The target is a PilZ domain-containing protein from Alphaproteobacteria.

Target sequence: MHGDIRPRASDMAEPFEKPPESATEEERRQFRRIATRIEGRIVFAGVDAECLVHEMSASGAIVEVEPLPALGTEVALDVPEVGFARGIVRRYPADHLVSVELSTPPARRDRMTDRLILAAFRHPPLPSADE

Starting minibinder sequence: PVTEDEFVSMLENLREMFEFVQDQVARFEEAAGTGGGEEALREARNAIRLFLRILERTLRALQ

Here is the predicted structure of the unmutated complex.
Amino acid sequence: MHGDIRPRASDMAEPFEKPPESATEEERRQFRRIATRIEGRIVFAGVDAECLVHEMSASGAIVEVEPLPALGTEVALDVPEVGFARGIVRRYPADHLVSVELSTPPARRDRMTDRLILAAFRHPPLPSADE
Amino acid sequence: PVTEDEFVSMLENLREMFEFVQDQVARFEEAAGTGGGEEALREARNAIRLFLRILERTLRALQ
């Protein structure tokens, strides 16, 4: 299998969850991390804070927030133009970032993905510093 | 104008958020009268505030 890892050379972070090798094209699309720059709001463990969504799919998100929620914490995420999502904090990809595994019901994933694609077009990520 | 698909998405968002509110209220009910009751109340209040923010944005979009 061509499961060789292609890490840090990409402009985009690696997926939160990798799709099954047998995933259909439609299923794979729902796991695809889409780079964006959307200001939102996150609630967790008594905290209600502004946040910045750096990457998202129907199944996960990379969110910039302070303070960082602890691993395993349930969060509620309001991403304007995309929708509301609940999830569990799984990793810290970088100092100010959390990776959240979203619990979006399967029946809503296509619609959320469609909205996310449109929102990401309107709110693209910032270019690199030398660009 | 709002399409039917957009309207359904708005309703799905509100339902998911309301379920989150219900869960936070249930956690407060379990903690009421304990040392954790004030924290649980703050969490439930924050969930309600987020729900109201989403609701107001939804209503504005439907005007």
């Amino acid at each position: 299998m061509h499961g060789d890892i292609r890490p840090r050379a990409s402009d985009m972070a690696e997926p939160f969850e990798k799709p099954p090798e047998s995933a259909t094209e439609e299923e794979r699309r729902q796991f695809r991390r889409i780079a964006t720059r959307i200001e939102g709001r996150i609630v967790f463990a008594g905290v209600d804070a502004e946040c910045l969504v750096h990457e998202m799919s129907a199944s996960g998100a990379i969110v910039e927030v302070e303070p960082l929620p602890a691993l395993g914490t349930e969060v509620a995420l309001d991403v304007p133009e995309v929708g509301f999502a609940r999830g569990i904090v799984r990793r810290y990809p970088a100092d100010h970032l959390v990776s959240v595994e979203l619990s979006t019901p399967p029946a809503r994933r296509d619609r959320m993905t469609d909205r996310l694609i449109l929102a990401a077009f309107r709110h693209p990520p910032l270019p690199s510093a030398d660009e | 104008p709002v399409t039917e698909d957009e309207f359904v998405s708005m309703l799905e968002n509100l339902r998911e958020m309301f379920e989150f509110v219900q869960d936070q209220v249930a956690r407060f009910e379990e903690a009421a009268g304990t040392g954790g009751g004030e924290e649980a109340l703050r969490e439930a209040r924050n969930a309600i505030r987020l729900f109201l923010r989403i609701l107001e944005r939804t209503l504005r979009a439907l005007q």

All structures, and the effect of every mutation, are computed predictions rather than measurements.

The first variant changes Glu43 to Thr in the binder's second helix, and predicted engagement of the target intensifies greatly. The glutamate lies against the target's Ala45 and Gly46 and hydrogen bonds to the Gly46 backbone. Threonine gives up that packing but keeps a hydrogen bond to the same backbone. Elsewhere, binder Phe20 and Arg27 reach target Glu74, the arginine through a salt bridge, and binder Glu39 meets target Ala45, while binder Leu50 leaves target Arg41. A short polar residue beside this target loop may let both helices settle more favorably. The variant becomes the incumbent, the design on which the next mutation is made and against which it is judged.

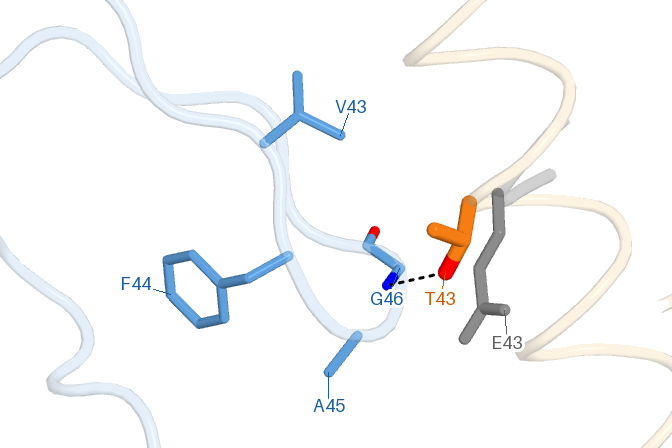
Glu43 to Thr beside target Val43, Phe44, Ala45 and Gly46, with the old side chain in gray, the new one in orange and target residues in blue. Throughout, dashed lines are the polar contacts of just the one model drawn; the text goes by what most predictions agree on, which may be fewer bonds.

In the binder's first helix, changing Val8 to Trp does not appreciably alter predicted affinity. Valine only grazes target Arg111, and tryptophan finds no lasting partner. Binder Asp5 loses its salt bridge to that arginine, and binder Asn13 its hydrogen bond to target Arg108. In exchange, binder Glu16 pairs with Arg108 and binder Leu50 returns to target Arg41. These shifts may offset one another, and Val8 stays.

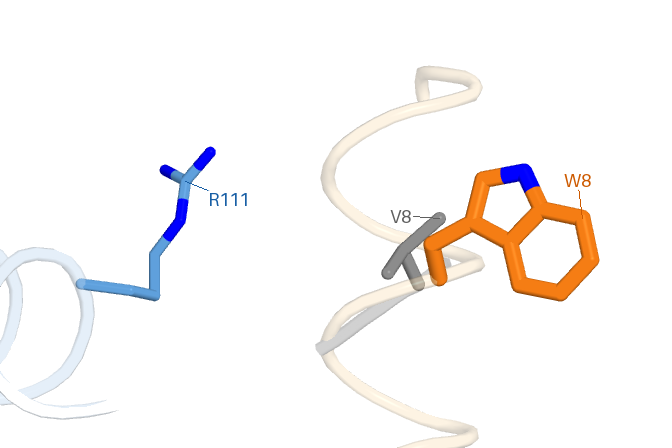
Val8 to Trp, shown with target Arg111.

Mutating Arg53 to Glu in the second helix points to a large loss of predicted affinity. The arginine rests against target Arg41 despite their like charges, so reversing the charge might seem attractive. The glutamate, however, makes no stable contact, although binder Leu50 regains Arg41. One possible cause is repulsion, since this face of the target also carries the acidic Asp48 and Asp78. The incumbent keeps Arg53.

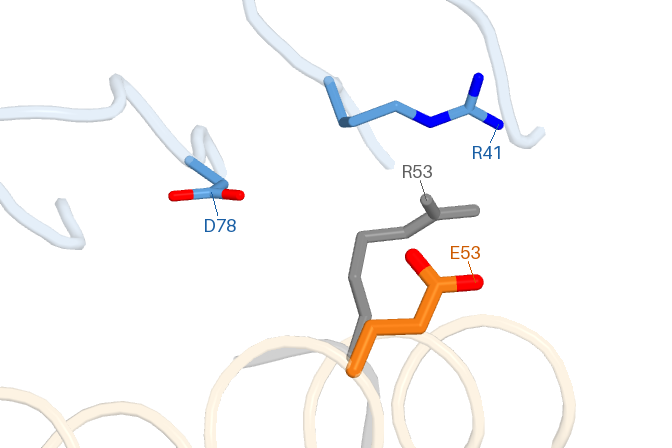
Arg53 to Glu, shown with target Arg41 and Asp78.

With Thr43 changed to Leu, the binder is predicted to be weaker than the incumbent. Leucine leans on target Phe44 and Ala45, and binder Leu50 again touches target Arg41, but the hydrogen bond from position 43 to the backbone of target Gly46 disappears. So does the one from binder Asn46. Nonpolar contact appears to be a poor trade for satisfying the polar backbone of this loop, and Thr43 is retained.

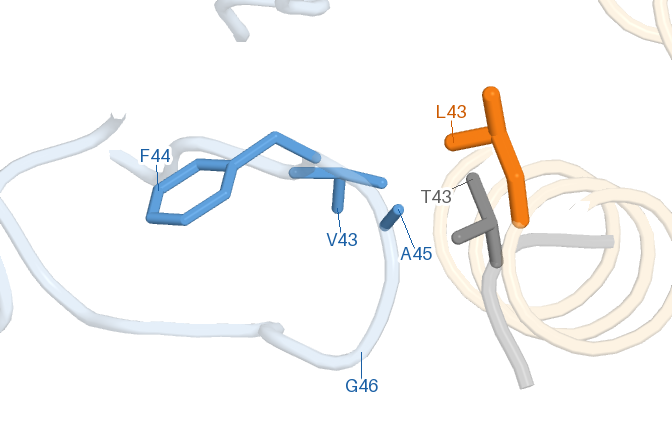
Thr43 to Leu beside the target segment from Val43 to Gly46.

When Glu12 in the first helix is changed to Trp, modelled engagement wanes sharply. Glutamate lies along target Arg108 and forms a salt bridge with target Arg111. Tryptophan preserves the first contact but has no charge to sustain the second, and renewed contact between binder Leu50 and target Arg41 does not compensate. This basic target helix seems to call for an acidic partner, so Glu12 stays.

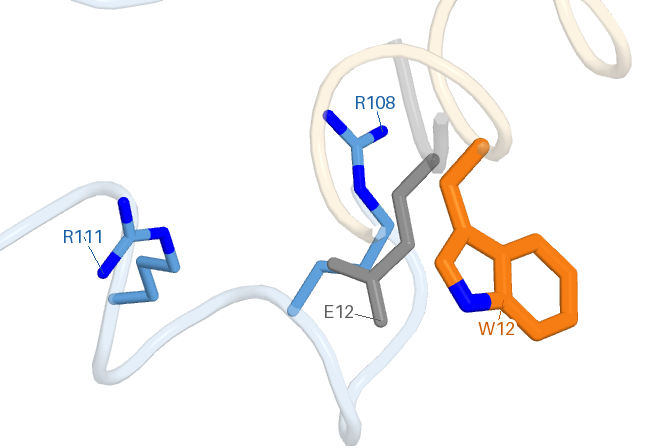
Glu12 to Trp, shown with target Arg108 and Arg111.

Within the second helix, changing Leu50 to Met increases the binder's predicted affinity. Leucine touches target Val43 and Asp78. Methionine keeps both and extends across the target's strands to Arg41, Ile42, Ala76, Leu77 and Phe84, while binder Asn13 also comes to rest against Phe84. Being longer, unbranched and more flexible, methionine can probably follow this surface more closely than leucine does. The variant, carrying Thr43 and Met50, becomes the incumbent.

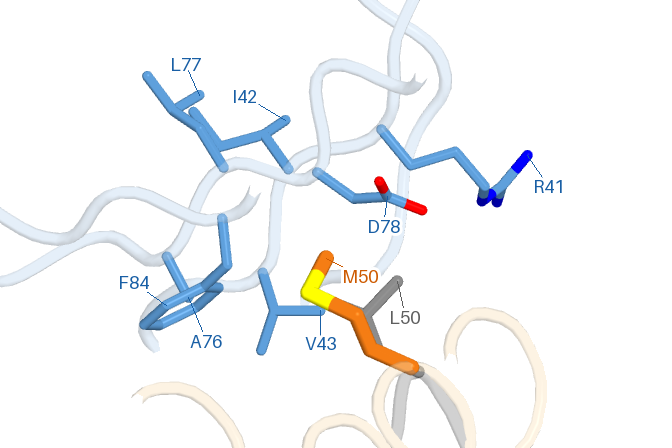
Leu50 to Met among target Arg41, Ile42, Val43, Ala76, Leu77, Asp78 and Phe84.

For Asp23 to Asn in the first helix, the prediction signals a large affinity loss. Aspartate forms a salt bridge with target Arg86, whereas asparagine merely brushes that residue and target Glu74. Binder Glu19 takes up a salt bridge with Arg86, and binder Arg27 no longer sits near that like charge. Binder Phe20 also gains target Val75, while binder Met50 loses target Leu77. Because asparagine is nearly the same size as aspartate, the missing charge is the likely cause, and a replacement bridge from another position is apparently not equivalent. Asp23 is kept.

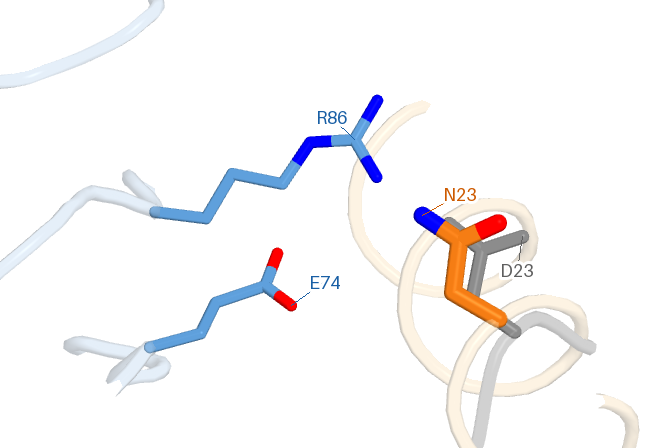
Asp23 to Asn, shown with target Glu74 and Arg86.

A binder with Glu39 changed to Gln, early in the second helix, is comparable to the incumbent in predicted strength. Either side chain lies against target Ala45, and no other contact changes. Unlike Asp23, this acidic binder residue has no salt bridge to the target, which may be why its charge is dispensable. The mutation is not carried forward.

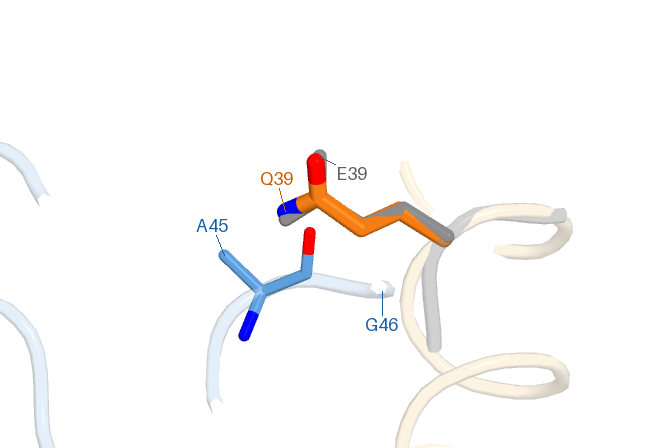
Glu39 to Gln beside target Ala45 and Gly46.

With the Thr43 to Pro variant, computed engagement of the target wanes. Proline sits against target Ala45 and Gly46 but makes no hydrogen bond to the Gly46 backbone. Binder Glu39 loses target Ala45 and binder Met50 loses target Leu77, although binder Phe20 gains target Val43. Proline has neither a hydroxyl nor a backbone amide hydrogen to donate and, as with leucine, packing seems unable to replace the polar link. Thr43 stays.

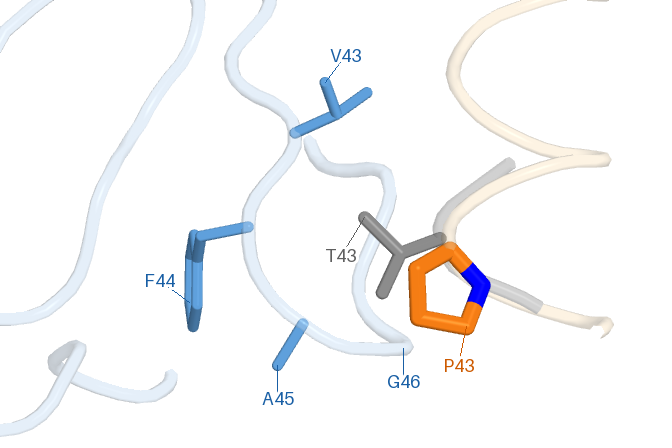
Thr43 to Pro, shown with target Val43, Phe44, Ala45 and Gly46.

Changing Ala47 to Val in the second helix greatly decreases predicted affinity. Alanine makes only glancing contact with target Val43, while valine presses against it. Binder Asp5 and Ser9 also reach target Arg115, binder Phe20 reaches target Val75, and binder Arg27 is no longer close to target Arg86. These apparently favorable contacts do not explain the result. A bulkier, beta-branched residue may disturb the helix or its seating on the target, and the incumbent keeps Ala47.

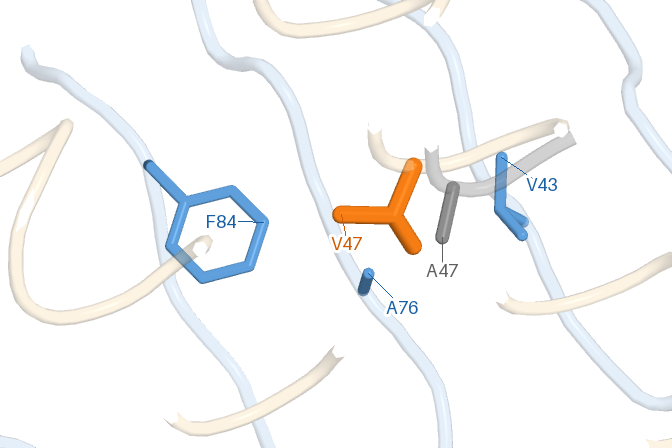
Ala47 to Val, shown with target Val43, Ala76 and Phe84.

The Arg53 to Gly mutation registers as roughly neutral for predicted affinity. In the present incumbent, the arginine lies against target Arg41 and forms a salt bridge with target Asp48. Glycine gives up both, and binder Met50 slips away from target Ala76 and Leu77. The arginine's attraction to one neighbor and repulsion from the other may nearly cancel. This also suggests that glutamate here, though tested before Met50 was present, suffers from its negative charge more than from the absence of arginine. The incumbent is unchanged.

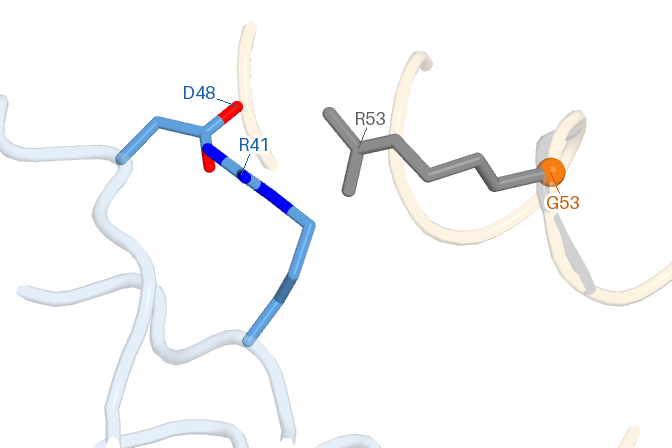
Arg53 to Gly, shown with target Arg41 and Asp48.

With Glu39 changed to Val, the binder is expected to hold the target about as well as the incumbent does. Valine touches target Ala45 just as glutamate and glutamine do. Acidic, neutral polar and nonpolar side chains all serve, so this contact appears to demand little specific chemistry. Glu39 remains.

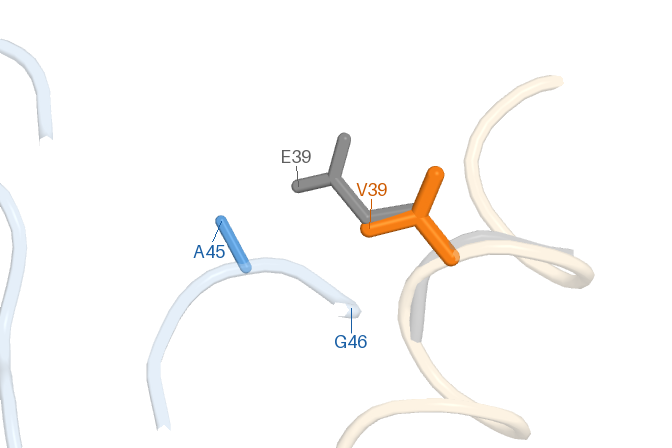
Glu39 to Val beside target Ala45 and Gly46.

When Arg49 in the second helix is mutated to Leu, predicted engagement persists essentially unchanged. The arginine's salt bridge with target Asp48 is lost, and leucine makes no consistent contact in its place. A salt bridge can be worth little when water solvates the separated charges almost as well, which may be the case here. The incumbent retains Arg49.

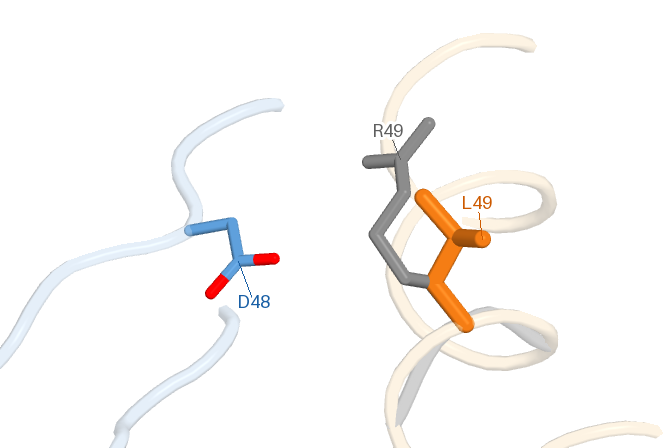
Arg49 to Leu, shown with target Asp48.

Within the first helix, changing Phe20 to Gly decreases predicted affinity by a wide margin. The phenylalanine ring covers a patch of the target's strands made of Glu74, Ala76, Phe84 and Arg86. With glycine, the binder cannot be placed reliably on the target, so no new contacts can be described. Removing the ring probably removes a central anchor, although glycine may also destabilize the helix. Phe20 stays.

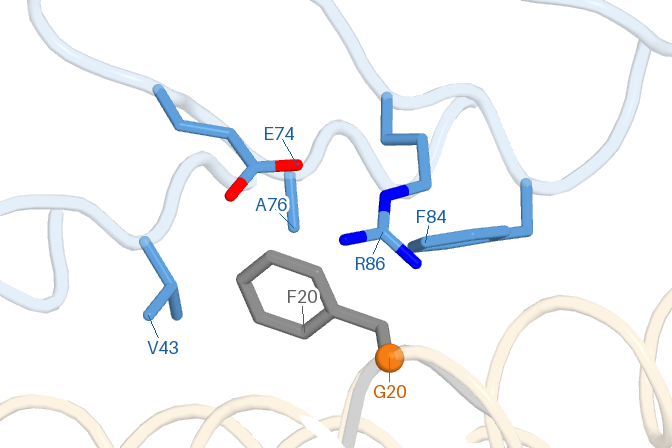
Phe20 to Gly, with the variant laid onto the earlier design's pose beside target Val43, Glu74, Ala76, Phe84 and Arg86.

For Phe20 to Ser, the computation flags a large loss of affinity. The ring's contacts again give way to an uncertain binding arrangement. Serine has less backbone freedom than glycine yet does not rescue the design, which strengthens the inference that the large aromatic surface itself matters. The incumbent keeps Phe20.

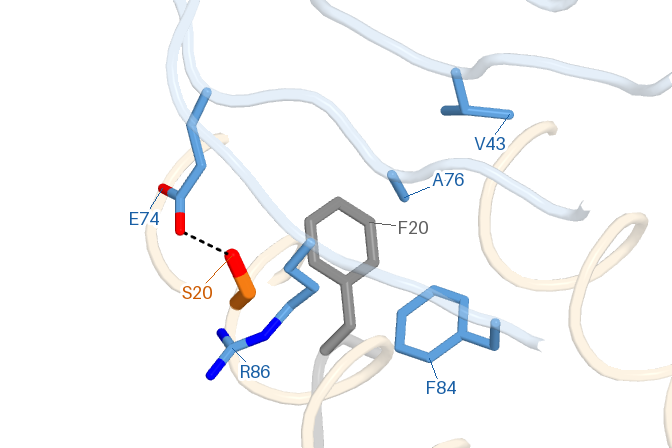
Phe20 to Ser, shown with target Val43, Glu74, Ala76, Phe84 and Arg86.

The binder with Arg49 changed to Lys is on a par with the incumbent in predicted strength. Lysine keeps the positive charge but only skims target Asp48, where arginine forms a salt bridge. Together with the leucine variant, this suggests that the bridge contributes little. The mutation is not adopted.

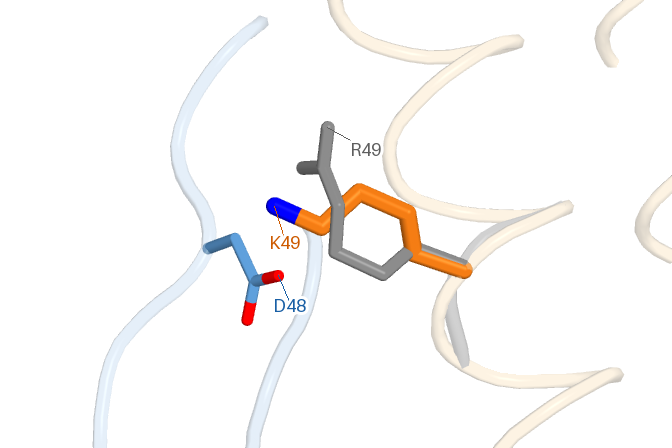
Arg49 to Lys, shown with target Asp48.

In the Arg57 to Lys variant, toward the end of the second helix, modelled engagement weakens. Both side chains form a salt bridge with target Asp78, but only arginine also rests against target Pro80. Binder Met50 loses target Ala76 as well. Charge alone is apparently insufficient here, and arginine's longer reach and flat guanidinium group may supply a fit that lysine lacks. Arg57 is retained.

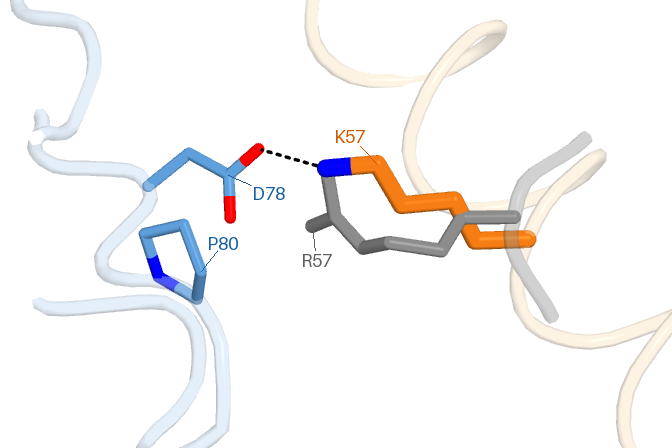
Arg57 to Lys, shown with target Asp78 and Pro80.

Changing Met17 to Ser in the first helix increases the binder's predicted affinity. Both residues touch target Phe84 and nothing changes elsewhere, so the contacts do not account for the gain. Possibly a small side chain leaves more room for the target's ring among the binder residues around it. The variant becomes the incumbent, adding Ser17 to Thr43 and Met50.

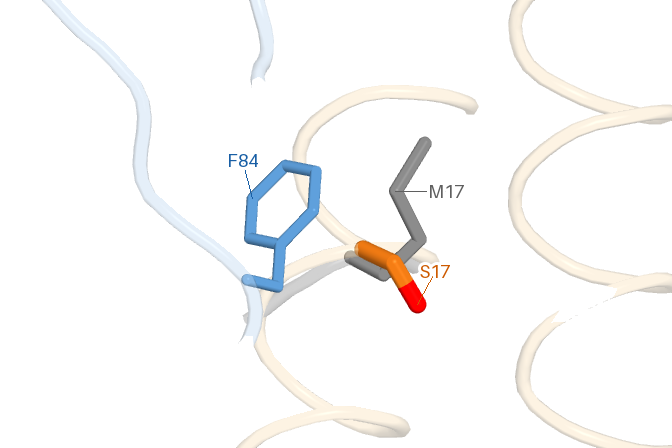
Met17 to Ser beside target Phe84.

Mutating Ser17 to Leu points to a large drop in predicted affinity. Leucine still touches target Phe84, but binder Phe20 loses that ring and meets target Val75. Along the same helix, binder Glu16 loses its packing against target Arg108, binder Asp5 replaces Val8 against target Arg111, and binder Asp23 approaches the like charge of target Glu74. Leucine seems to wedge the helix out of position. This reading fits all three residues tried here, with small serine favored, flexible methionine intermediate and branched leucine hardest to accommodate. Ser17 stays.

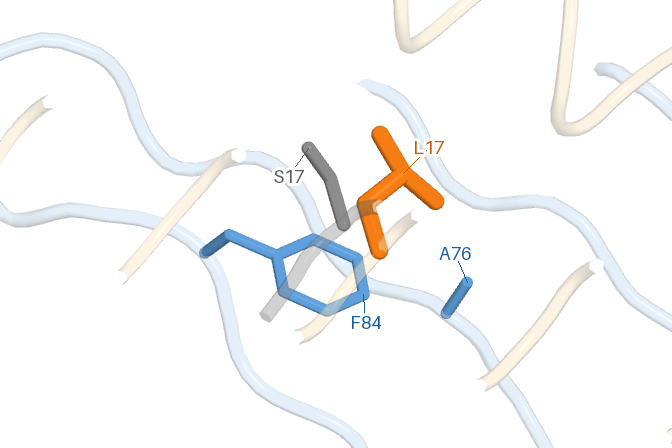
Ser17 to Leu, shown with target Ala76 and Phe84.

The best design overall combines Glu43 to Thr, Leu50 to Met and Met17 to Ser. It is predicted to bind far better than the starting design, and its interface is modelled with confidence.

Final sequence: PVTEDEFVSMLENLRESFEFVQDQVARFEEAAGTGGGEEALRTARNAIRMFLRILERTLRALQ

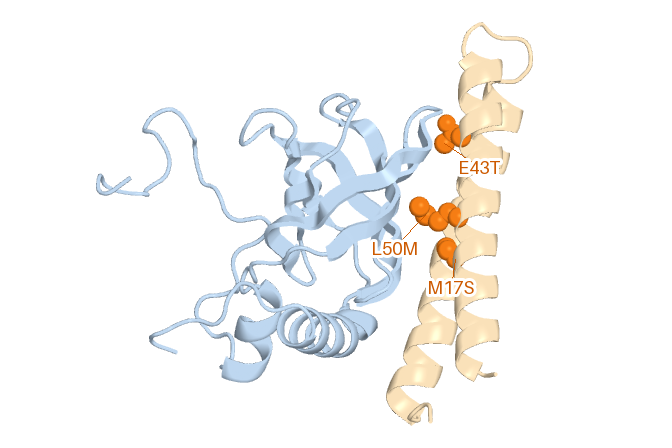
The whole final complex, with the target in pale blue, the binder in pale orange and the side chains that differ from the start as orange spheres.

Against this target, the predictions favor a binder that covers the strands around target Val43, Ala76 and Phe84 with an aromatic ring at position 20 and a long, flexible methionine at position 50. Small residues suit the nearby binder positions, serine at 17 and alanine at 47. At the target's Gly46 loop, the preference is for a short polar threonine at binder position 43, which joins binder Asn46 in hydrogen bonding to the backbone. Around this core, the favored charges are binder Glu12 facing target Arg108 and Arg111, binder Asp23 facing target Arg86, and binder Arg57 reaching both Asp78 and Pro80 of the target.

Binder positions 8, 39 and 49 tolerate the substitutions tried, and position 53 accepts glycine but not glutamate. The predictions argue against shrinking the binder's Phe20, removing the charge of Glu12 or Asp23, shortening Arg57 to lysine, or trading the hydrogen bond at position 43 for nonpolar contact. They also disfavor branched bulk at positions 17 and 47, even where it keeps or adds contact with the target.